Designing a helical minibinder against GemA

This site on the bacterial regulatory protein GemA poses a mixed chemical problem. Its helices are rich in lysine and arginine, with acidic, aromatic and small nonpolar residues in between, so a binder has to cover greasy surface while accommodating the charges beside it.

Target sequence: MQGSQGKDFARKKDLAIIHAAKKRMGLDDESYRDLLEGVTSKGGTKQGKRSAADLTASERQAVIAEMERLGGQTAPRLKGKRIQPADERAPLLSKVYALLYHLDLSIEYALGILKQMFKDKAPARLEWANSSQLHKLVAALEYHKKRSAAKQ

The starting binder, 65 residues with two helices facing the site: SNKEEIREELEEMIGFIAELIRMAQRIVRSGGVDLKKLREVIKILEYAMIAALDFIEQLEREEAQ

Folding the sequences together gives this model.
């Protein structure tokens, strides 16, 4: 991507990444706007920005970096760790919902399992659970399913 | 208006999706297909489609008001 076309392509790519990350993280519109404003409010007297379309290239990179850091958690992150695309989590989430439906269990039941497993690090929403947490939740629900089938 | 701004963003993202598809087609049609570059373009396309869905959802929320 070179010249002026290269900058336009880079802007569109950055915007796609930011909005995809917003959806993957499950941020509502106000939380998302607060994140943008918080990241871009540096520089003393400047008011932060609340629309990704208004961001400069360096501001877009700062937002992407912050979203990667948050990754659905607020704890300190390992250096260089990247947020995986939602495609790693989507089939796991779908499987969790399918298992809950099949077993006639609530989302609150699933969150309770995660709370028991991860205590203070448990997500408040299923959509915020990382891949490791979803893998363990799927395993627990599959075990539940096997026990239910054995009793019949 | 906020709804008009979201619609313009969606239109731009749809245009970007079309651009990425054309790029992928050129890569496949070239001799000695560069699979690494093709994979990179496809990953960007995935981001763009998810972003477009987010804009659609924003418009749906605006329609409900």
């Amino acid at each position: 991507m070179q010249g002026s076309q290269g900058k336009d392509f880079a802007r569109k790519k950055d915007l796609a990444i930011i909005h995809a990350a917003k959806k993957r993280m499950g941020l509502d519109d106000e939380s998302y706007r607060d994140l943008l404003e918080g990241v871009t409010s540096k520089g003393g007297t400047k008011q932060g920005k609340r629309s990704a379309a208004d961001l400069t290239a360096s501001e877009r990179q700062a937002v992407i970096a912050e979203m990667e850091r948050l990754g659905g958690q607020t704890a300190p992150r390992l250096k260089g760790k990247r947020i995986q695309p939602a495609d790693e989590r989507a089939p796991l989430l779908s499987k969790v919902y399918a298992l809950l439906y099949h077993l006639d269990l609530s989302i609150e039941y699933a969150l309770g399992i995660l709370k028991q497993m991860f205590k203070d690090k448990a997500p408040a929403r299923l959509e915020w659970a990382n891949s490791s947490q979803l893998h363990k939740l799927v395993a627990a629900l599959e075990y539940h399913k096997k026990r239910s089938a054995a009793k019949q | 208006s906020n709804k008009e701004e979201i619609r313009e963003e969606l239109e731009e993202m749809i245009g970007f999706i079309a651009e990425l598809i054309r790029m992928a087609q050129r890569i496949v049609r070239s001799g000695g297909v560069d699979l690494k570059k093709l994979r990179e373009v496809i990953k960007i396309l995935e981001y763009a489609m998810i972003a477009a869905l987010d804009f659609i959802e924003q418009l749906e929320r605006e329609e409900a008001q």

All structures and outcomes here are computed, and none has been checked by experiment. Each variant is built from and compared with the incumbent, the best design so far. Changed residues belong to the binder, and the partners they touch belong to the target.

1. p.Leu20Asp replaces a helix 1 leucine that rests against target Phe9. This probably impairs binding severely. The model finds no reliable placement for the binder, plausibly because a carboxylate is costly to strip of water and offers an aromatic ring little in return. Leu20 stays.

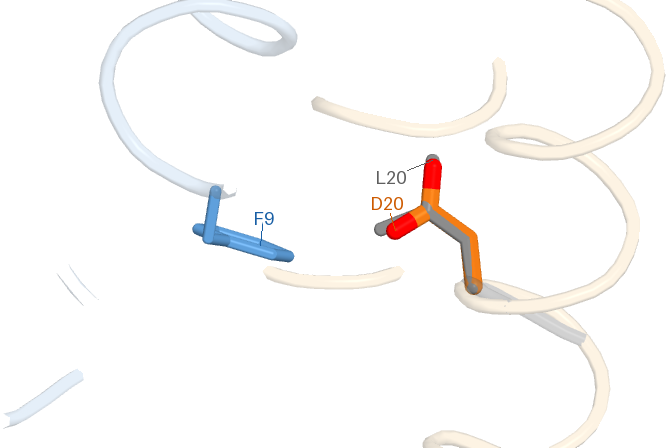
p.Leu20Asp beside target Phe9, overlaid on the earlier pose, with the old side chain gray, the new one orange and target residues blue. Only one of the repeated predictions is pictured each time, with dashes for its possible hydrogen bonds; some don't hold up in repeat predictions, and the text doesn't count them.

2. p.Glu12Leu/p.Phe55Leu alters both helices. Glu12 forms a salt bridge with Arg11 but lies near the like-charged Asp8, while Phe55 leans on His19. Here the pair raises predicted binding and becomes the incumbent. Leu12 touches Lys12, Leu55 keeps the His19 contact, and binder Glu9 gains hydrogen bonds to His19 and the Ala53 backbone. Relief of repulsion may help, but neither change is tested alone.

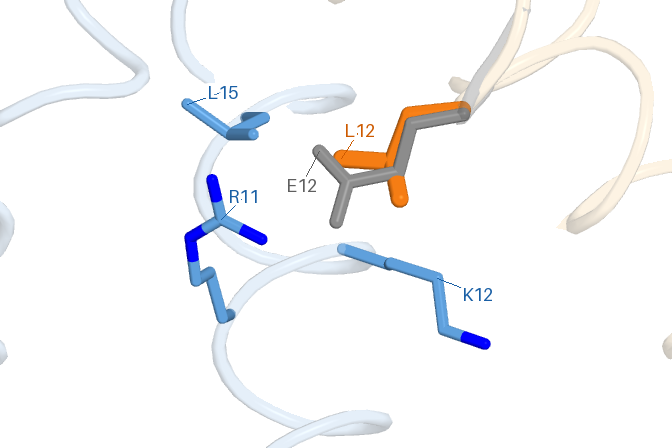
p.Glu12Leu with target Arg11, Lys12 and Leu15, the old binder overlaid on the new pose.

3. p.Glu5Lys reverses a charge early in helix 1, where the glutamate now sits near target Asp54. Predicted affinity improves, and the change carries forward. Lys5 forms a salt bridge with that aspartate and lies against Ser51. Turning repulsion into attraction is the likely explanation.

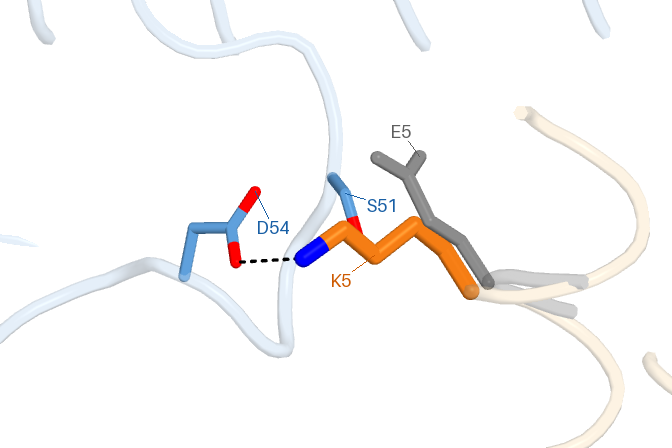
p.Glu5Lys with target Ser51 and Asp54.

4. p.Gln58Met replaces a helix 2 glutamine that hydrogen-bonds to His19 and touches Lys22 and Asp29. The short version: likely better binding, and a new incumbent. Met58 contacts all of those residues and also reaches Tyr32. A flexible nonpolar chain nestled among rings and the lysine's hydrocarbon stem seems worth more than the lost hydrogen bond.

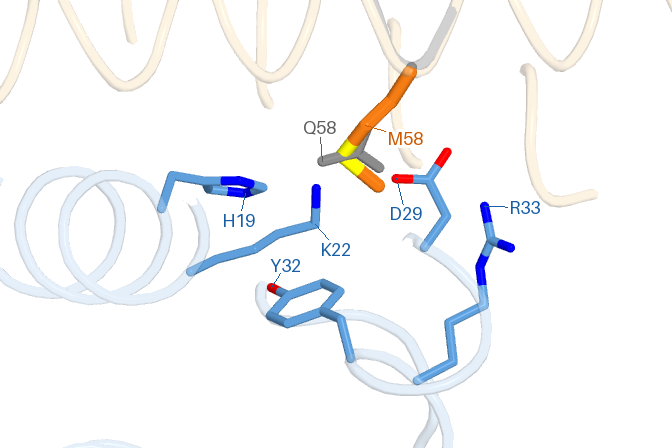
p.Gln58Met with target His19, Lys22, Asp29, Tyr32 and Arg33, the old binder overlaid on the new pose.

5. p.Lys37Gly removes a helix 2 side chain that has no consistent partner on the target. It probably makes no real difference to binding. Glycine finds no partner either, which suggests the position lies outside the working interface. The incumbent stands.

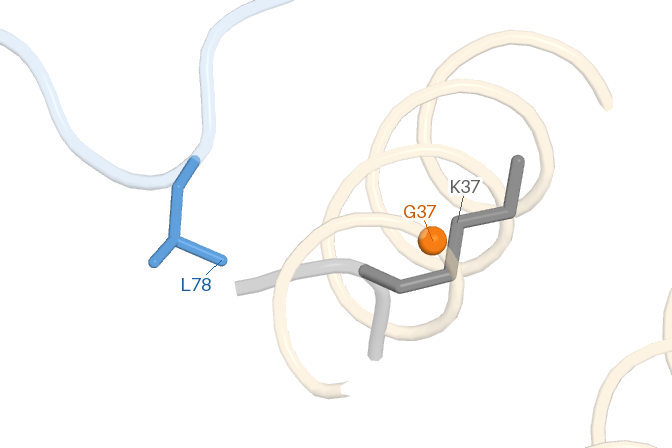
p.Lys37Gly with target Leu78.

6. p.Phe16Asp/p.Arg61Tyr changes a helix 1 ring lying against Phe9, Lys12 and Lys13, and a helix 2 arginine that pairs with Asp29 but sits near Lys22. Here predicted binding drops sharply, and the pair is discarded. No dependable pose emerges. Losing nonpolar cover and losing a salt bridge could each contribute.

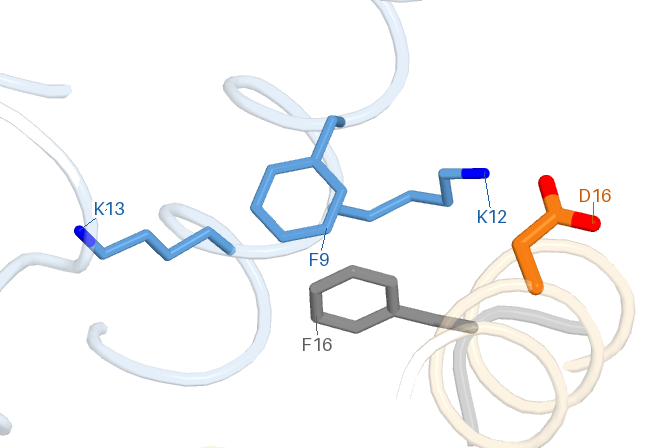
p.Phe16Asp with target Phe9, Lys12 and Lys13, overlaid on the earlier pose.

7. p.Phe16Met/p.Glu62Asp swaps the same ring for a flexible chain and shortens a glutamate paired with Arg33. Modelled affinity is far worse, so neither is kept. Met16 retains the ring's partners and Asp62 retains the salt bridge, but Asp62 is now near Asp29, and binder Met23 loses Phe9. Poorer packing or new repulsion might be responsible, though these shifts hardly explain so large a fall.

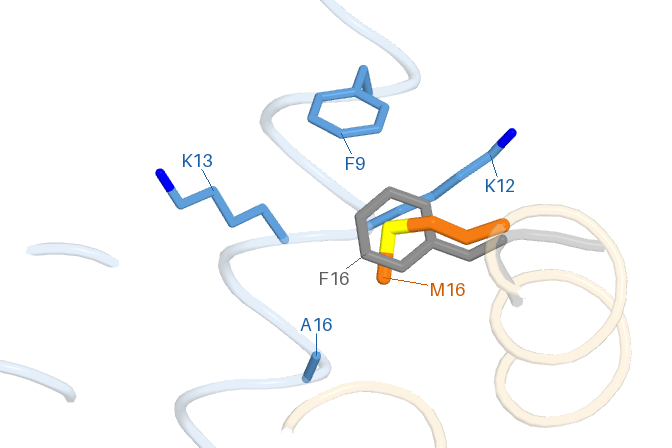
p.Phe16Met with target Phe9, Lys12, Lys13 and Ala16.

8. p.Phe16Pro/p.Ile50Ala replaces that ring again and trims a helix 2 isoleucine touching Ala20 and Lys23. In short, binding is likely much worse, and the incumbent stays. The binder cannot be placed with confidence. Proline tends to disrupt helices and alanine covers less surface, so either could be at fault.

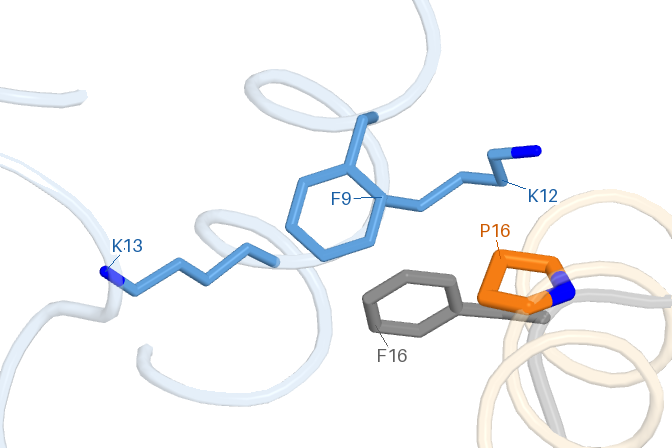
p.Phe16Pro with target Phe9, Lys12 and Lys13, overlaid on the earlier pose.

9. p.Ile50Phe/p.Leu55Ala enlarges the side chain facing Ala20 and Lys23 and shrinks the one on His19. Together they probably impair binding badly, and both are dropped. The predicted arrangement is unreliable. Crowding at position 50 and a gap at 55 are both possible, and this variant cannot separate them.

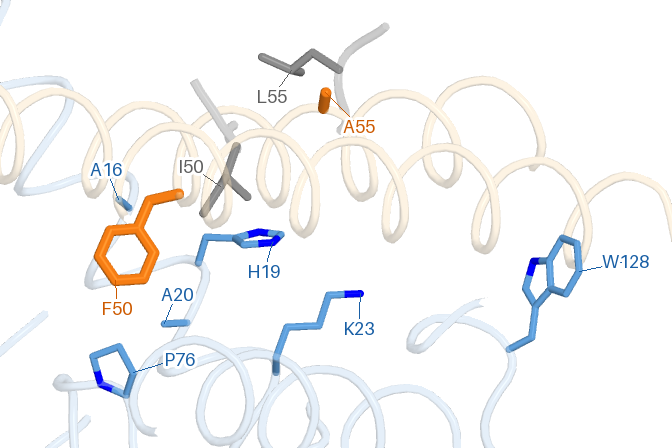
p.Ile50Phe/p.Leu55Ala with target Ala16, His19, Ala20, Lys23, Pro76 and Trp128.

10. p.Asp54Phe replaces the binder's helix 2 aspartate, which hydrogen-bonds to His19, forms a salt bridge with Lys22 and touches Lys23. Here the change lowers expected binding steeply, so the aspartate remains. There is no trustworthy pose. A bulky ring cannot reproduce those polar interactions and presumably fits poorly among the lysines.

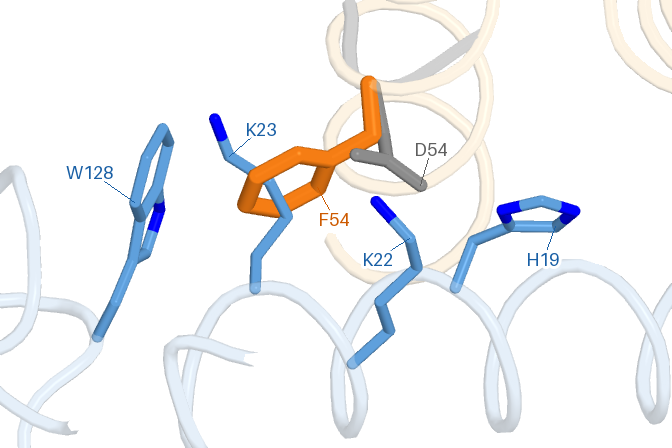
p.Asp54Phe with target His19, Lys22, Lys23 and Trp128, overlaid on the earlier pose.

11. p.Leu12Arg adds a charge where the leucine now only grazes Arg11, Lys12 and Leu15. Predicted affinity worsens greatly, and Leu12 is retained. Arg12 sits near target Arg11, whose salt bridge with binder Glu8 disappears, and binder Lys5 loses Ser51. Repulsion is the likely cause, showing how a position with little contact can still matter through its charge.

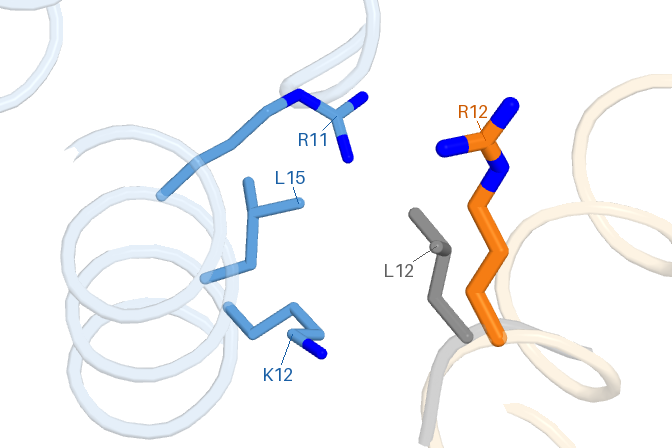
p.Leu12Arg with target Arg11, Lys12 and Leu15.

12. p.Phe16His/p.Ile44Val puts a smaller, more polar ring against Phe9, Lys12 and Lys13, and shortens a helix 2 isoleucine that also touches Lys13. The upshot is likely far weaker binding, with the incumbent unchanged. The model settles on no convincing pose. Both changes reduce nonpolar cover around Lys13, so blame may be shared.

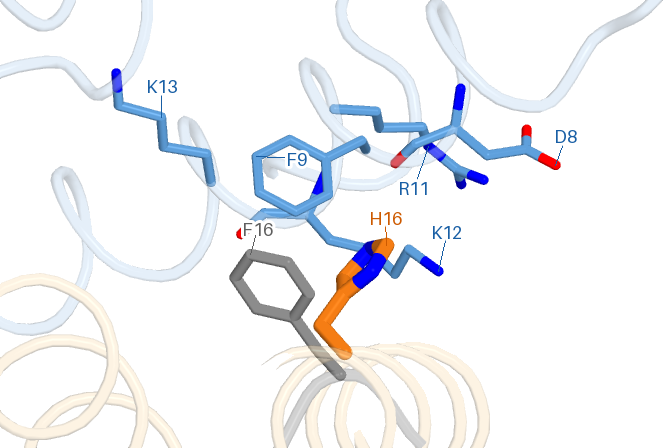
p.Phe16His with target Asp8, Phe9, Arg11, Lys12 and Lys13, overlaid on the earlier pose.

13. p.Ala51Gly removes a helix 2 methyl group that meets Ala16 and His19. It probably leaves binding about the same and is not adopted. Gly51 just brushes His19 and Ala20, while binder Asp54 gains packing against His19 and binder Glu9 gains a hydrogen bond to the Ala52 backbone. These small adjustments may offset the loss.

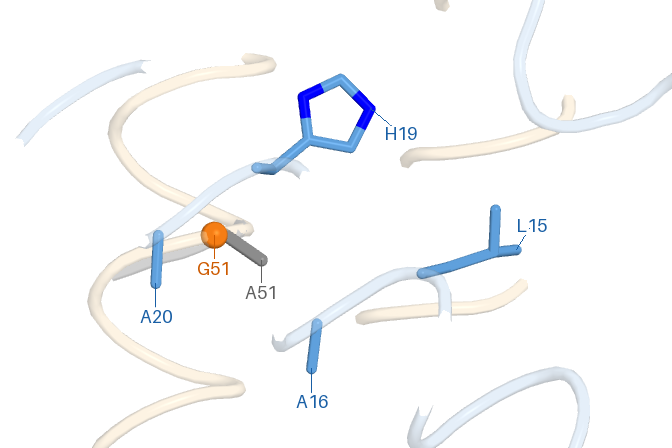
p.Ala51Gly with target Leu15, Ala16, His19 and Ala20.

14. p.Glu19Trp replaces a helix 1 glutamate that forms a salt bridge with Lys12. Here predicted binding falls, and Glu19 stays. Trp19 reaches Phe9, but binder Leu20 and Met23 both lose that ring, and binder Met13 loses Leu15. The tryptophan appears to displace existing packing while also giving up a charge pair.

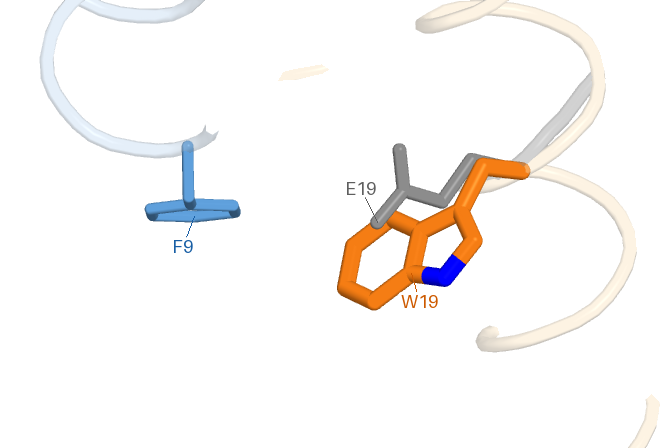
p.Glu19Trp with target Phe9, the old binder overlaid on the new pose.

15. p.Met13Phe/p.Tyr47Lys changes a methionine touching Lys12, Leu15 and Ala16, and a tyrosine spanning Ala16, Ala20 and the loop residues Ala75 and Pro76. Computed affinity is much worse, and the pair is set aside. Where the binder sits becomes uncertain. A rigid ring may crowd position 13, or lysine may suit the tyrosine's nonpolar patch poorly.

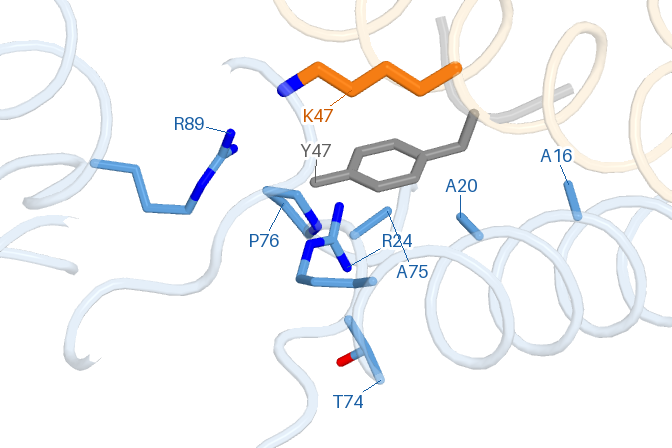
p.Tyr47Lys with target Ala16, Ala20, Arg24, Thr74, Ala75, Pro76 and Arg89, overlaid on the earlier pose.

16. p.Met58Lys introduces a charge where methionine contacts His19, Lys22, Asp29 and Tyr32. The short version: likely far worse binding, so Met58 holds. Lys58 loses that packing and lies near Arg33, while binder Lys5, Glu8 and Glu9 lose contacts on the other helix. With methionine ahead of both glutamine and lysine, this spot seems to favor nonpolar packing and resist positive charge.

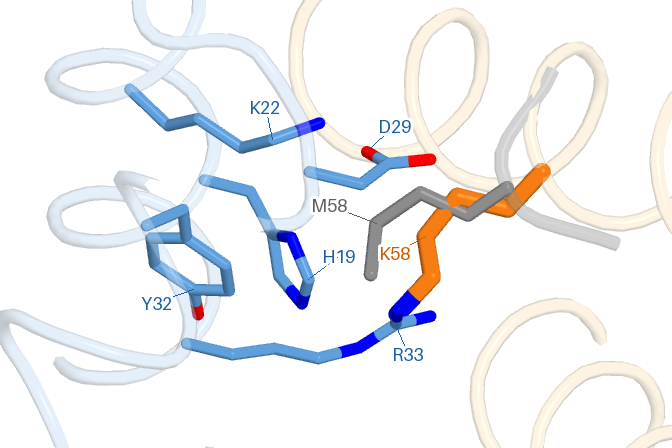
p.Met58Lys with target His19, Lys22, Asp29, Tyr32 and Arg33.

17. p.Glu8Tyr/p.Lys37Met replaces a helix 1 glutamate paired with Arg11 and the lysine that has no regular partner. This probably makes little difference to binding, and the incumbent remains. Tyr8 hydrogen-bonds to Arg11 and rests on Ala53, perhaps compensating for the salt bridge, while Met37 makes no lasting contact.

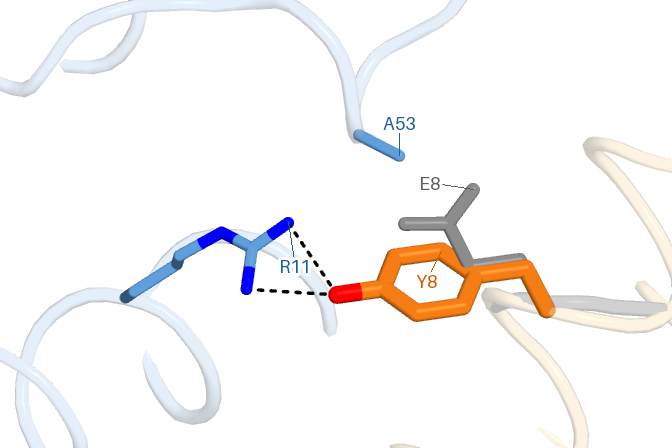
p.Glu8Tyr with target Arg11 and Ala53, the old binder overlaid on the new pose.

The best design is variant 4, carrying p.Glu5Lys/p.Glu12Leu/p.Phe55Leu/p.Gln58Met. It is predicted to bind far better than the start, with a confidently modelled interface.

Final sequence: SNKEKIREELELMIGFIAELIRMAQRIVRSGGVDLKKLREVIKILEYAMIAALDLIEMLEREEAQ

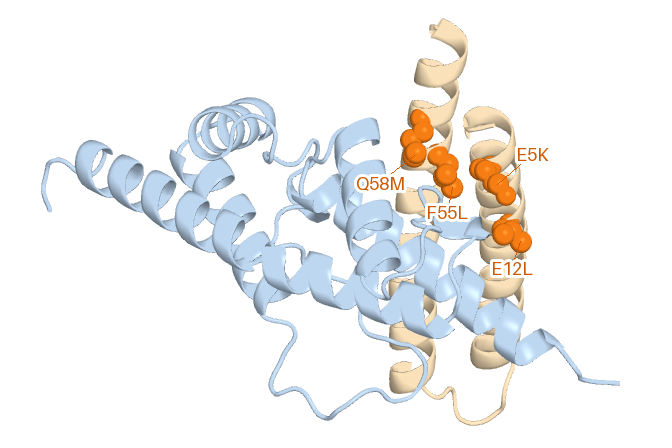
The final complex, with the target pale blue, the binder pale orange and side chains that differ from the start as orange spheres.

For this target, the predictions favor nonpolar packing bordered by matched charges. On helix 1, binder Phe16, Leu20 and Met23 cover target Phe9. On helix 2, binder Tyr47 and Ile50 lie over the alanine-rich surface, Leu55 meets His19, and Met58 reaches Tyr32. Single changes support nonpolar residues at 20 and 58. The case for Phe16, Tyr47 and Ile50 is less direct, since they are only ever replaced alongside another residue.

Among the charges, the predictions favor lysine at binder position 5 facing target Asp54, glutamate at 19 facing Lys12, and aspartate at 54 facing His19 and Lys22. Position 37 appears permissive, 51 tolerates alanine or glycine, and 8 seems to accept either glutamate or tyrosine as a partner for Arg11. They argue against positive charge at 12 or 58, aspartate at 20, and large aromatic rings in place of the salt-bridging acids at 19 and 54.